# Mutating a nanobody against a bacterial DUF4019 protein

The surface this nanobody covered on its target, a bacterial DUF4019 domain-containing protein, combined a helical face, neighbouring β-strands and a loop rich in small residues. Much of it was hydrophobic, with a few basic side chains.

Target sequence: MPGCLSVTVAILLLGSLSPVDASQAKEAAAVKAALRWLKLVDDGNYGESWQSASAYFKSVIDNDRWQQIISGVRWPLGTVLNRTQSSTTYATELPGAPDGEYVVIQFDTSFENKRLGIETVTPMKDPDGVWRVSGYFIK

Starting nanobody: QLQLVESGGGLVQAGGSLRLSCTASGSPDAMGWFRQGPGKEREFVAVISWDGGSTYYVDSVKGRFTISRDNAKNTLYLQMNSLKSEDTAVYYCAAYIMGYIPQMYWGKGTRVTVSS

Backbone model:
């Protein structure tokens, strides 16, 4: 059970003609939001990356702490050399997350000081219906 | 669920020192200290990155407080020197976990009272 993403994967494996079309549209909107957000982070505009994040994201951490944490994560890596989207998964449940709509997006990303990075960006649909980033981490 | 257990609070005279400890049940991406003084909002005190390489302090404690981390013990420390009455507060350990969805975890707090 813990090593299987069955809850999230099972929801996404039940595709049909209509749900598949709707999922693709939601994924496209989420990808666009993720890429806009990543540009802010890549450019060192960490305050703006907080401002444009989801309400959930802002409720977890304040802007000043976010800037301090994300700079410590990204500064040692150097600039982005290449970023390629490798997966996109729509989900309505994520562990520890409030109920909602999420898109988990992974990128194969090389940085100056980390050749084989994997960035995971998770936009969520905010209460106003707009997709905004709610999670980010690098392996 | 990440658990945080603080210790080390107490009563100390102005000019004195205390060392706070916080043990985490896992390995968060950042840990820090916040404090809440009487009738005040909770405020940031200090934060340290997972690798221990980056530390940040609120201006009012710079040069007096030192945050550090022992990753082998999953323990965060706050060495508080040259304590002032305005440092009187409940001190909270906080941990931030990045992930698919970020989470912030809080300890129960440890009381520090600085008498003049």
């Amino acid at each position: 059970m813990p090593g299987c993403l069955s809850v999230t994967v099972a929801i996404l494996l039940l595709g049909s003609l209509s749900p598949v079309d709707a999922s693709q549209a939601k994924e496209a909107a989420a990808v666009k939001a993720a890429l806009r957000w990543l540009k802010l982070v890549d450019d060192g505009n960490y305050g703006e990356s907080w401002q444009s994040a989801s309400a959930y994201f802002k409720s977890v951490i304040d802007n000043d702490r976010w800037q301090q944490i994300i700079s410590g994560v990204r500064w040692p890596l150097g600039t982005v050399l290449n970023r390629t989207q490798s997966s996109t998964t729509y989900a309505t449940e994520l562990p520890g997350a409030p109920d909602g709509e999420y898109v988990v997006i992974q990128f194969d990303t090389s940085f100056e000081n980390k050749r084989l990075g994997i960035e995971t960006v998770t936009p969520m649909k905010d209460p106003d219906g707009v997709w905004r980033v709610s999670g980010y981490f690098i392996k | 669920q990440l658990q945080l257990v603080e210790s080390g609070g107490g009563l100390v005279q102005a000019g004195g020192s205390l060392r706070l400890s916080c043990t985490a049940s896992g390995s968060p991406d950042a840990m820090g200290w916040f404090r809440q003084g009487p009738g005040k909002e909770r405020e940031f005190v200090a934060v340290i990155s997972w690798d221990g390489g980056s530390t940040y302090y609120v201006d009012s404690v710079k040069g007096r407080f030192t945050i550090s981390r022992d990753n082998a013990k999953n323990t965060l420390y706050l060495q508080m020197n040259s304590l002032k009455s305005e440092d009187t507060a409940v001190y909270y350990c906080a941990a931030y976990i990045m992930g698919y969805i970020p989470q912030m975890y809080w300890g129960k707090g440890t009381r520090v009272t600085v008498s003049s």

All structures and outcomes here came from comparing computer-predicted interfaces, and none was measured. Numbering runs sequentially along each chain rather than following an antibody scheme.

At the start, the nanobody's CDR3, its third hypervariable loop, supplied most of the contacts through Tyr96, Met98 and Tyr100 to Met104. Its Ala30, Phe34, Phe44 and Tyr56 lay against the helical face. Each design was made from, and compared with, the best one so far, called the baseline.

## Met98→Ile/Gln103→Leu

With Met98→Ile/Gln103→Leu, computed binding went down sharply. Met98 had rested against target Trp66, Tyr136 and Phe137, while Gln103 hydrogen-bonded to the backbone of target Gly96. The variant could not be placed reliably. Isoleucine branches near the backbone and leucine's side chain cannot hydrogen-bond, so either may have hurt.

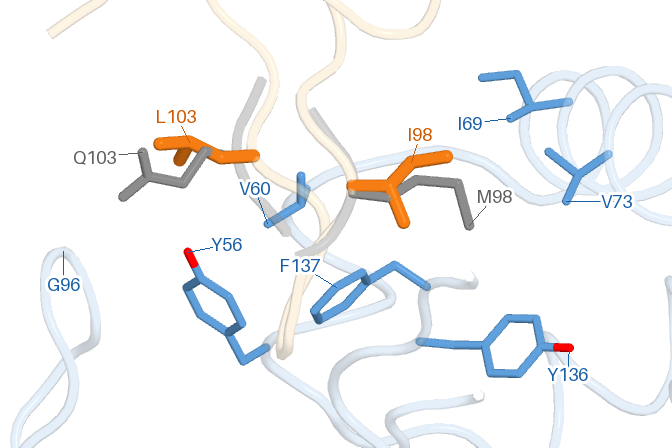
Met98→Ile/Gln103→Leu laid onto the earlier pose, with old side chains gray, new ones orange and target residues, including Gly96, Tyr136 and Phe137, blue. Each close-up shows one of several predicted models, with close polar atoms joined by dashes; a bond that most other predictions lack is treated as absent in the text.

## Ile101→Met

The Ile101→Met design was expected to be a much weaker binder. Ile101 had nestled among target Tyr56, Ala97 and Tyr102, and no dependable pose emerged with methionine. Both are hydrophobic, which suggested that the compact, branched shape mattered.

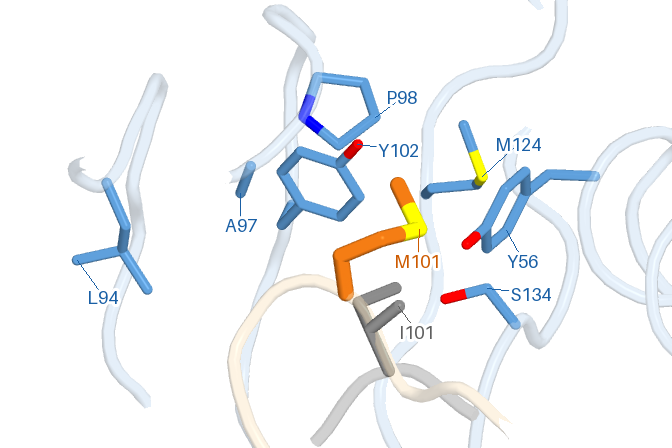
Ile101→Met beside target Tyr56, Ala97 and Tyr102.

## Tyr100→Asn

Tyr100→Asn came out far behind in the prediction. The tyrosine had covered target Val104, Thr120 and Phe137 and made a backbone hydrogen bond to Thr122. With asparagine the binding mode was uncertain, plausibly because a small amide cannot replace a ring's broad packing surface.

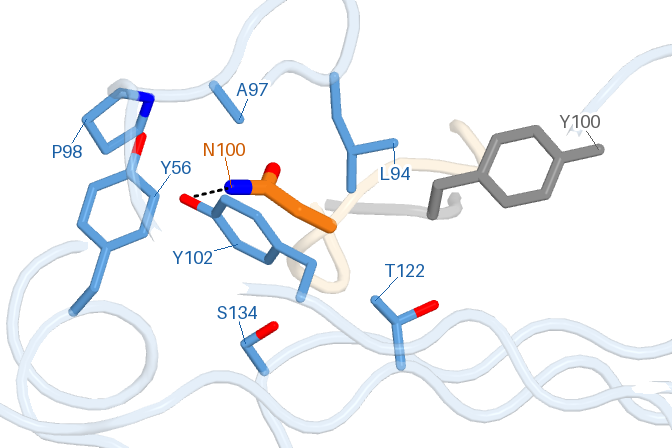
Tyr100→Asn with target Leu94, Tyr102 and Thr122.

## Gly99→Lys

By the model, Gly99→Lys made the nanobody far less likely to bind. Gly99 had only grazed target Gly135, Tyr136 and Phe137, and the lysine variant found no convincing position. Those faint contacts did not explain the loss.

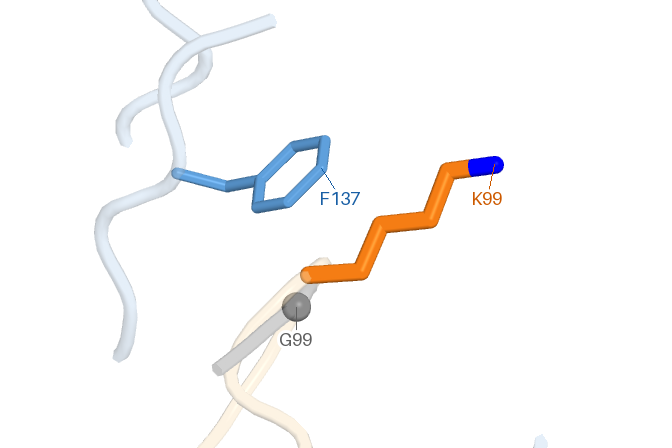
Gly99→Lys next to target Phe137.

## Tyr96→Ile/Met98→Tyr

Computed binding fell steeply with Tyr96→Ile/Met98→Tyr. Tyr96 had leaned on target Ile61 and Ile69, and Met98 on the aromatic group around target Trp66. Removing one ring and adding another may have spoiled the fit, but no trustworthy pose was available to check.

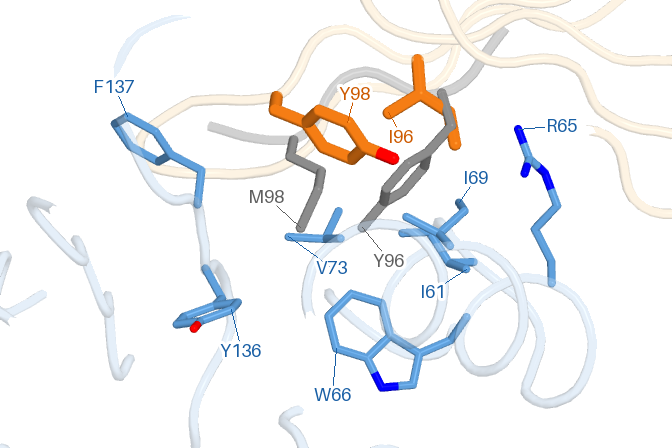
Tyr96→Ile/Met98→Tyr among target Ile61, Trp66, Ile69 and Tyr136.

## Tyr56→Lys/Tyr100→Phe

The prediction put Tyr56→Lys/Tyr100→Phe far behind the baseline. Nanobody Tyr56 had touched target Gln68 and hydrogen-bonded to Ser71, while nanobody Tyr100 lay on the strands. The new complex was poorly defined, and the effect of the lysine could not be separated from that of the hydroxyl lost at 100.

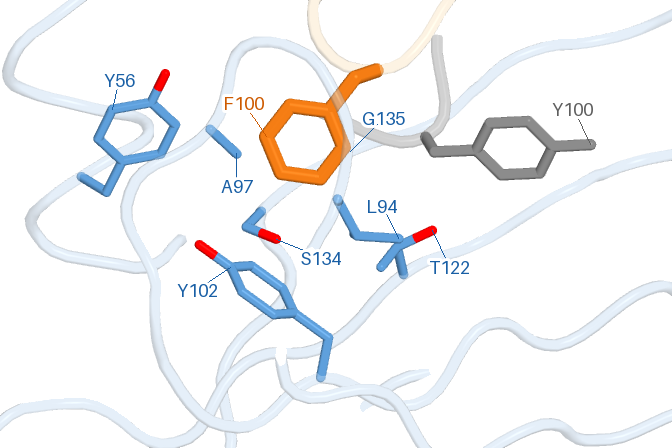
Tyr100→Phe with target Leu94, Tyr102 and Thr122.

## Pro102→Ala/Gln103→Ser

A much weaker binder was expected from Pro102→Ala/Gln103→Ser. Pro102 had sat against target Tyr56 and Ser134, its backbone hydrogen-bonding to that tyrosine, and Gln103 had reached target Gly96. The model could not settle on a placement. Alanine may have loosened the loop, or serine may have been too short.

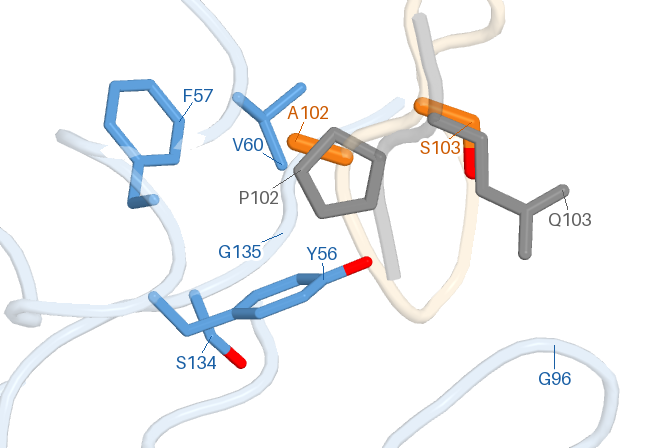
Pro102→Ala/Gln103→Ser near target Tyr56, Gly96 and Ser134.

## Tyr96→Phe/Tyr100→Phe

Tyr96→Phe/Tyr100→Phe sent computed binding far down. The rings that had met target Ile61, Ile69, Val104 and Phe137 were retained, yet the pose became unreliable. Neither deleted hydroxyl had shown a hydrogen bond to the target, so the contacts left this unexplained.

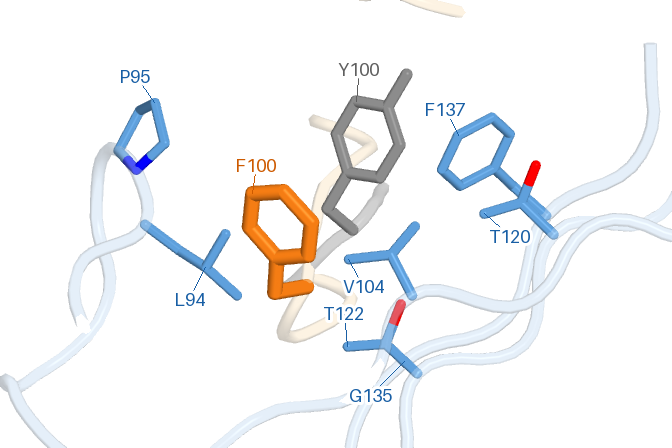
Tyr100→Phe against target Val104, Thr120 and Phe137.

## Gly99→Lys/Met104→Glu

Gly99→Lys/Met104→Glu came out far ahead in the prediction and replaced the starting design as the baseline. Where glycine had hardly made contact, Lys99 lay along target Thr120 and Phe137, with a backbone hydrogen bond to Thr122. Position 104 exchanged hydrophobic contact with target Val60 and Ile61 for a salt bridge to Arg65.

The surroundings shifted too. Nanobody Asp29 reached target Phe137, nanobody Ala30 left target Ile69, and the Tyr100 backbone now bonded to target Ser134 and Gly135. Since Gly99→Lys alone had fared badly, the salt bridge may have supported an arrangement in which lysine's long hydrocarbon stem became useful.

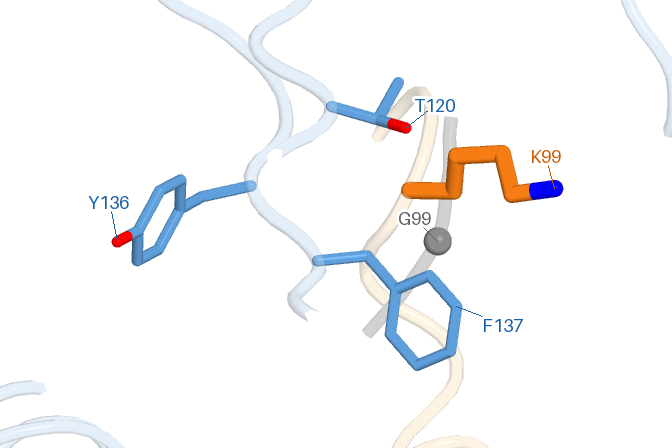
Gly99→Lys with target Thr120, Tyr136 and Phe137.

## Tyr100→Gln/Glu104→Asp

The model rated Tyr100→Gln/Glu104→Asp much less likely to bind. The pose changed. Tyr100 had spanned target Leu94, Pro95, Val104 and Thr122, whereas glutamine packed only against Thr122, although it hydrogen-bonded there and paired backbones with target Tyr136. Asp104 still bridged to target Arg65. Lost hydrophobic coverage, the shorter acid or both could have been responsible.

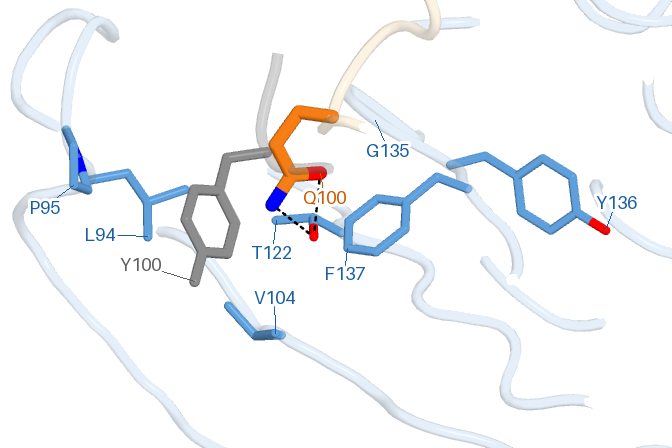
Tyr100→Gln among target Leu94, Pro95, Val104 and Thr122.

## Gly52→Thr

Gly52→Thr was expected to give a stronger binder and was carried forward. This CDR2 glycine had made no consistent contact, while threonine met target Lys114, Ile138 and Lys139. Nanobody Ser49 and Asp51 picked up target Val73 and Lys139, respectively, and nanobody Ser54 gained a hydrogen bond to the backbone of target Gly72. The wider footprint apparently outweighed contacts lost by nanobody Val47 and Trp50.

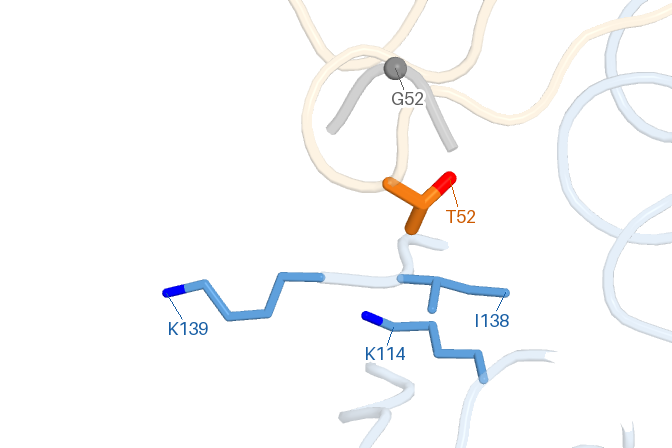
Gly52→Thr with target Lys114, Ile138 and Lys139, the old binder laid onto the new pose.

## Glu104→Asp

On its own, Glu104→Asp lowered computed binding greatly. The salt bridge to target Arg65 survived, but nanobody Thr52 lost target Lys139 and nanobody Ser54 lost its bond to target Gly72. Aspartate is one methylene shorter, so holding the bridge may have pulled the nanobody out of position elsewhere.

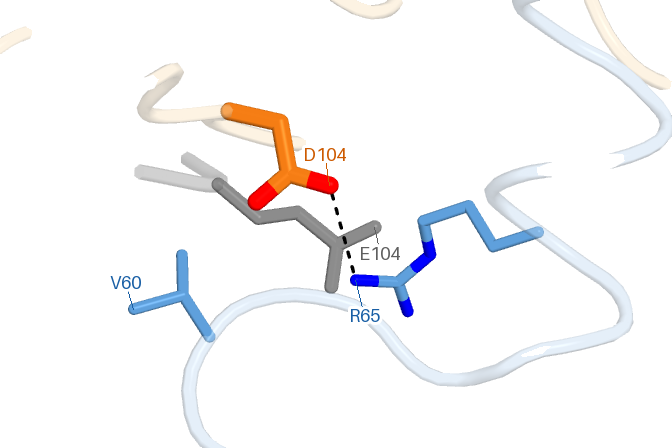
Glu104→Asp beside target Val60 and Arg65.

## Ser54→Phe/Tyr96→Val

Ser54→Phe/Tyr96→Val finished a long way behind in the prediction. Ser54 had bonded to target Gly72 and touched Pro76, while nanobody Tyr96 rested on target Arg65 and Ile69. No credible pose remained. Phenylalanine adds bulk and lacks a hydroxyl, and valine has little reach, so both were plausible causes.

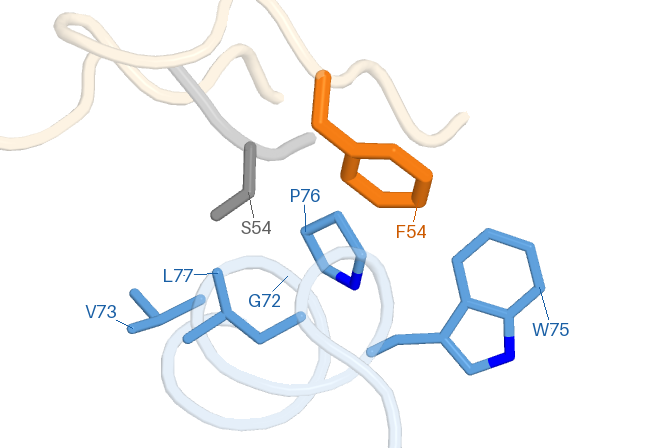
Ser54→Phe near target Gly72, Trp75 and Pro76.

## Tyr56→Ser

Computed binding was essentially unchanged by Tyr56→Ser, and the baseline kept its tyrosine. The ring had lain against target Ser71, whereas serine merely brushed Ser71 and Gly72. Nanobody Thr52 also lost target Lys139, suggesting that neither this contact nor the ring contributed much.

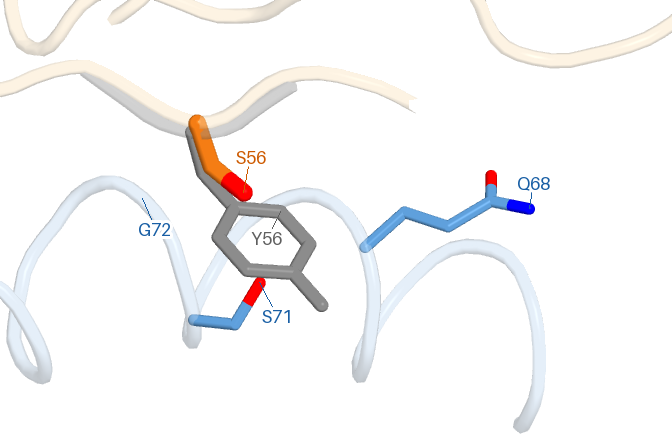
Nanobody Tyr56→Ser with target Gln68, Ser71 and Gly72.

## Lys99→Gly/Gln103→Ser

With Lys99→Gly/Gln103→Ser, the nanobody was far less likely to bind, by the model. Its placement became uncertain. Lys99 had engaged target Thr120, Thr122 and Phe137, while Gln103 only skimmed target Pro95 and Gly96. That made the lysine the likelier loss, though this design did not isolate it.

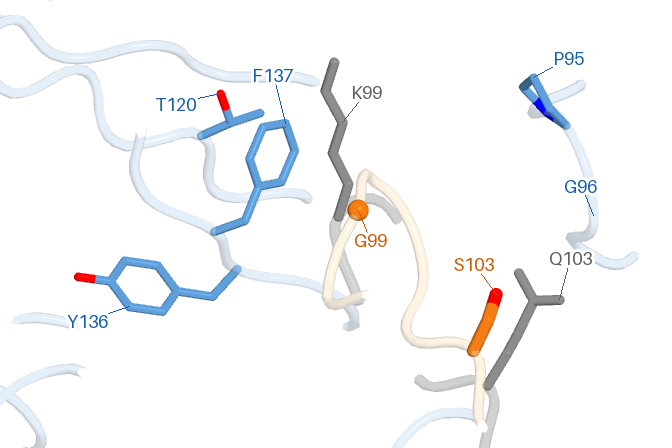
Lys99→Gly/Gln103→Ser with target Pro95, Gly96, Thr120 and Phe137.

## Glu104→Met

The reversion Glu104→Met was expected to be a far weaker binder. Neutral methionine cannot form the salt bridge to target Arg65, and the complex lost its well-defined pose. As in the earlier Gly99→Lys design, Lys99 did poorly alongside Met104, consistent with a dependence on the glutamate.

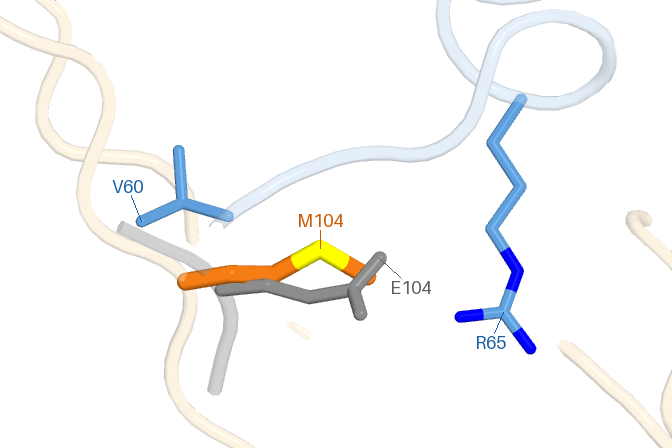
Glu104→Met beside target Val60 and Arg65.

## Lys99→Gly

Lys99→Gly alone fell far behind in the prediction. Lysine's packing and backbone hydrogen bond gave way to glancing contact with target Gly135, Tyr136 and Phe137. Nanobody Asp29, Ser49 and Asp51 lost contacts, which gains at its Tyr56, Met98 and Ile101 evidently did not offset. Glu104 thus seemed to need Lys99 in turn.

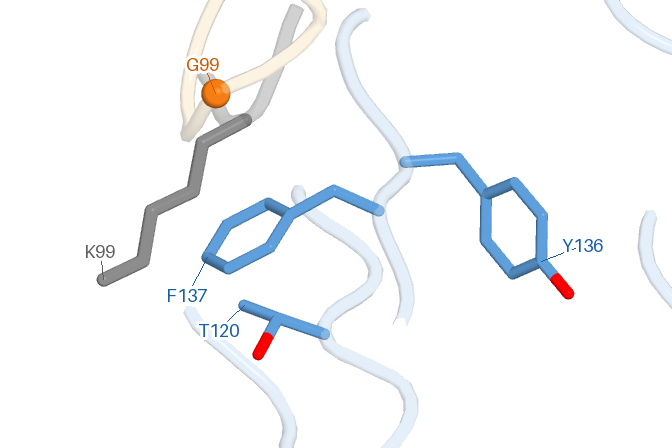
Lys99→Gly with target Thr120, Tyr136 and Phe137.

## Met98→Trp/Gln103→Asn

Met98→Trp/Gln103→Asn brought a large drop in computed binding. Tryptophan kept methionine's contact with target Ile69 and its backbone pairing with Tyr136, and added target Trp66. Position 103 stayed marginal. However, nanobody Thr52 left target Ile138 and Lys139, and the Ser54 bond to target Gly72 disappeared. The bulky ring may have displaced CDR2, though a role for Asn103 could not be excluded.

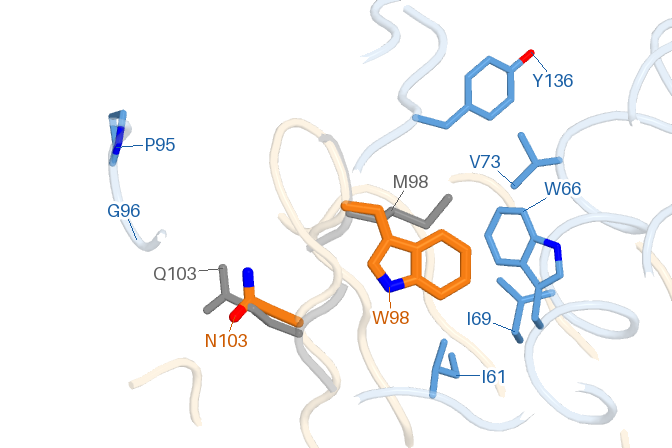
Met98→Trp/Gln103→Asn among target Trp66, Ile69, Gly96 and Tyr136.

## What the predictions favored

The best design carried Gly52→Thr/Gly99→Lys/Met104→Glu. It was expected to be a much stronger binder than the start, and its interface was predicted with confidence.

Final nanobody: QLQLVESGGGLVQAGGSLRLSCTASGSPDAMGWFRQGPGKEREFVAVISWDTGSTYYVDSVKGRFTISRDNAKNTLYLQMNSLKSEDTAVYYCAAYIMKYIPQEYWGKGTRVTVSS

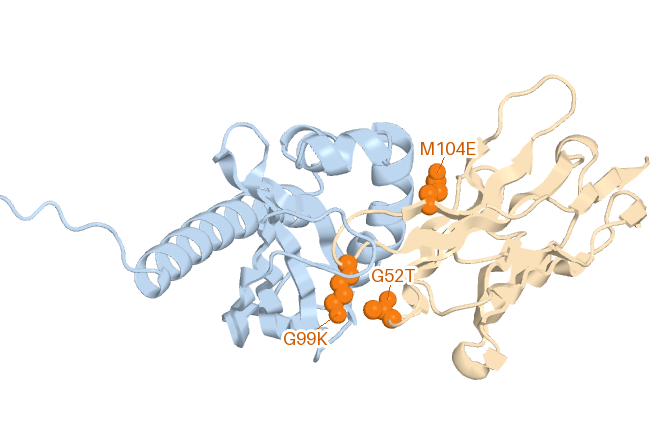
The final complex, with the target pale blue, the nanobody pale orange and its changed side chains, Thr52, Lys99 and Glu104, as orange spheres.

Against this target, the predictions favored a CDR3 whose backbone hydrogen-bonded to the strands through positions 98 to 100, with Lys99 and Glu104 present together. Lysine provided packing against target Thr120 and Phe137, and glutamate provided both the charge and the reach for target Arg65. In CDR2, threonine at 52 extended the interface toward target Lys114 and Ile138.

The hydrophobic contacts were best served by the original Tyr96, Met98, Tyr100, Ile101 and Pro102. Single mutations supported tyrosine at 100 and branched isoleucine at 101, while the evidence for the others, and for small, polar Ser54, came only from paired mutations. Nanobody position 56 tolerated serine.

The predictions argued against polar amides at 100, methionine at 101, a shorter acid or methionine at 104, and separating Lys99 from Glu104. They also warned against judging a mutation by its local contacts alone, since those could survive while CDR2 lost part of its hold.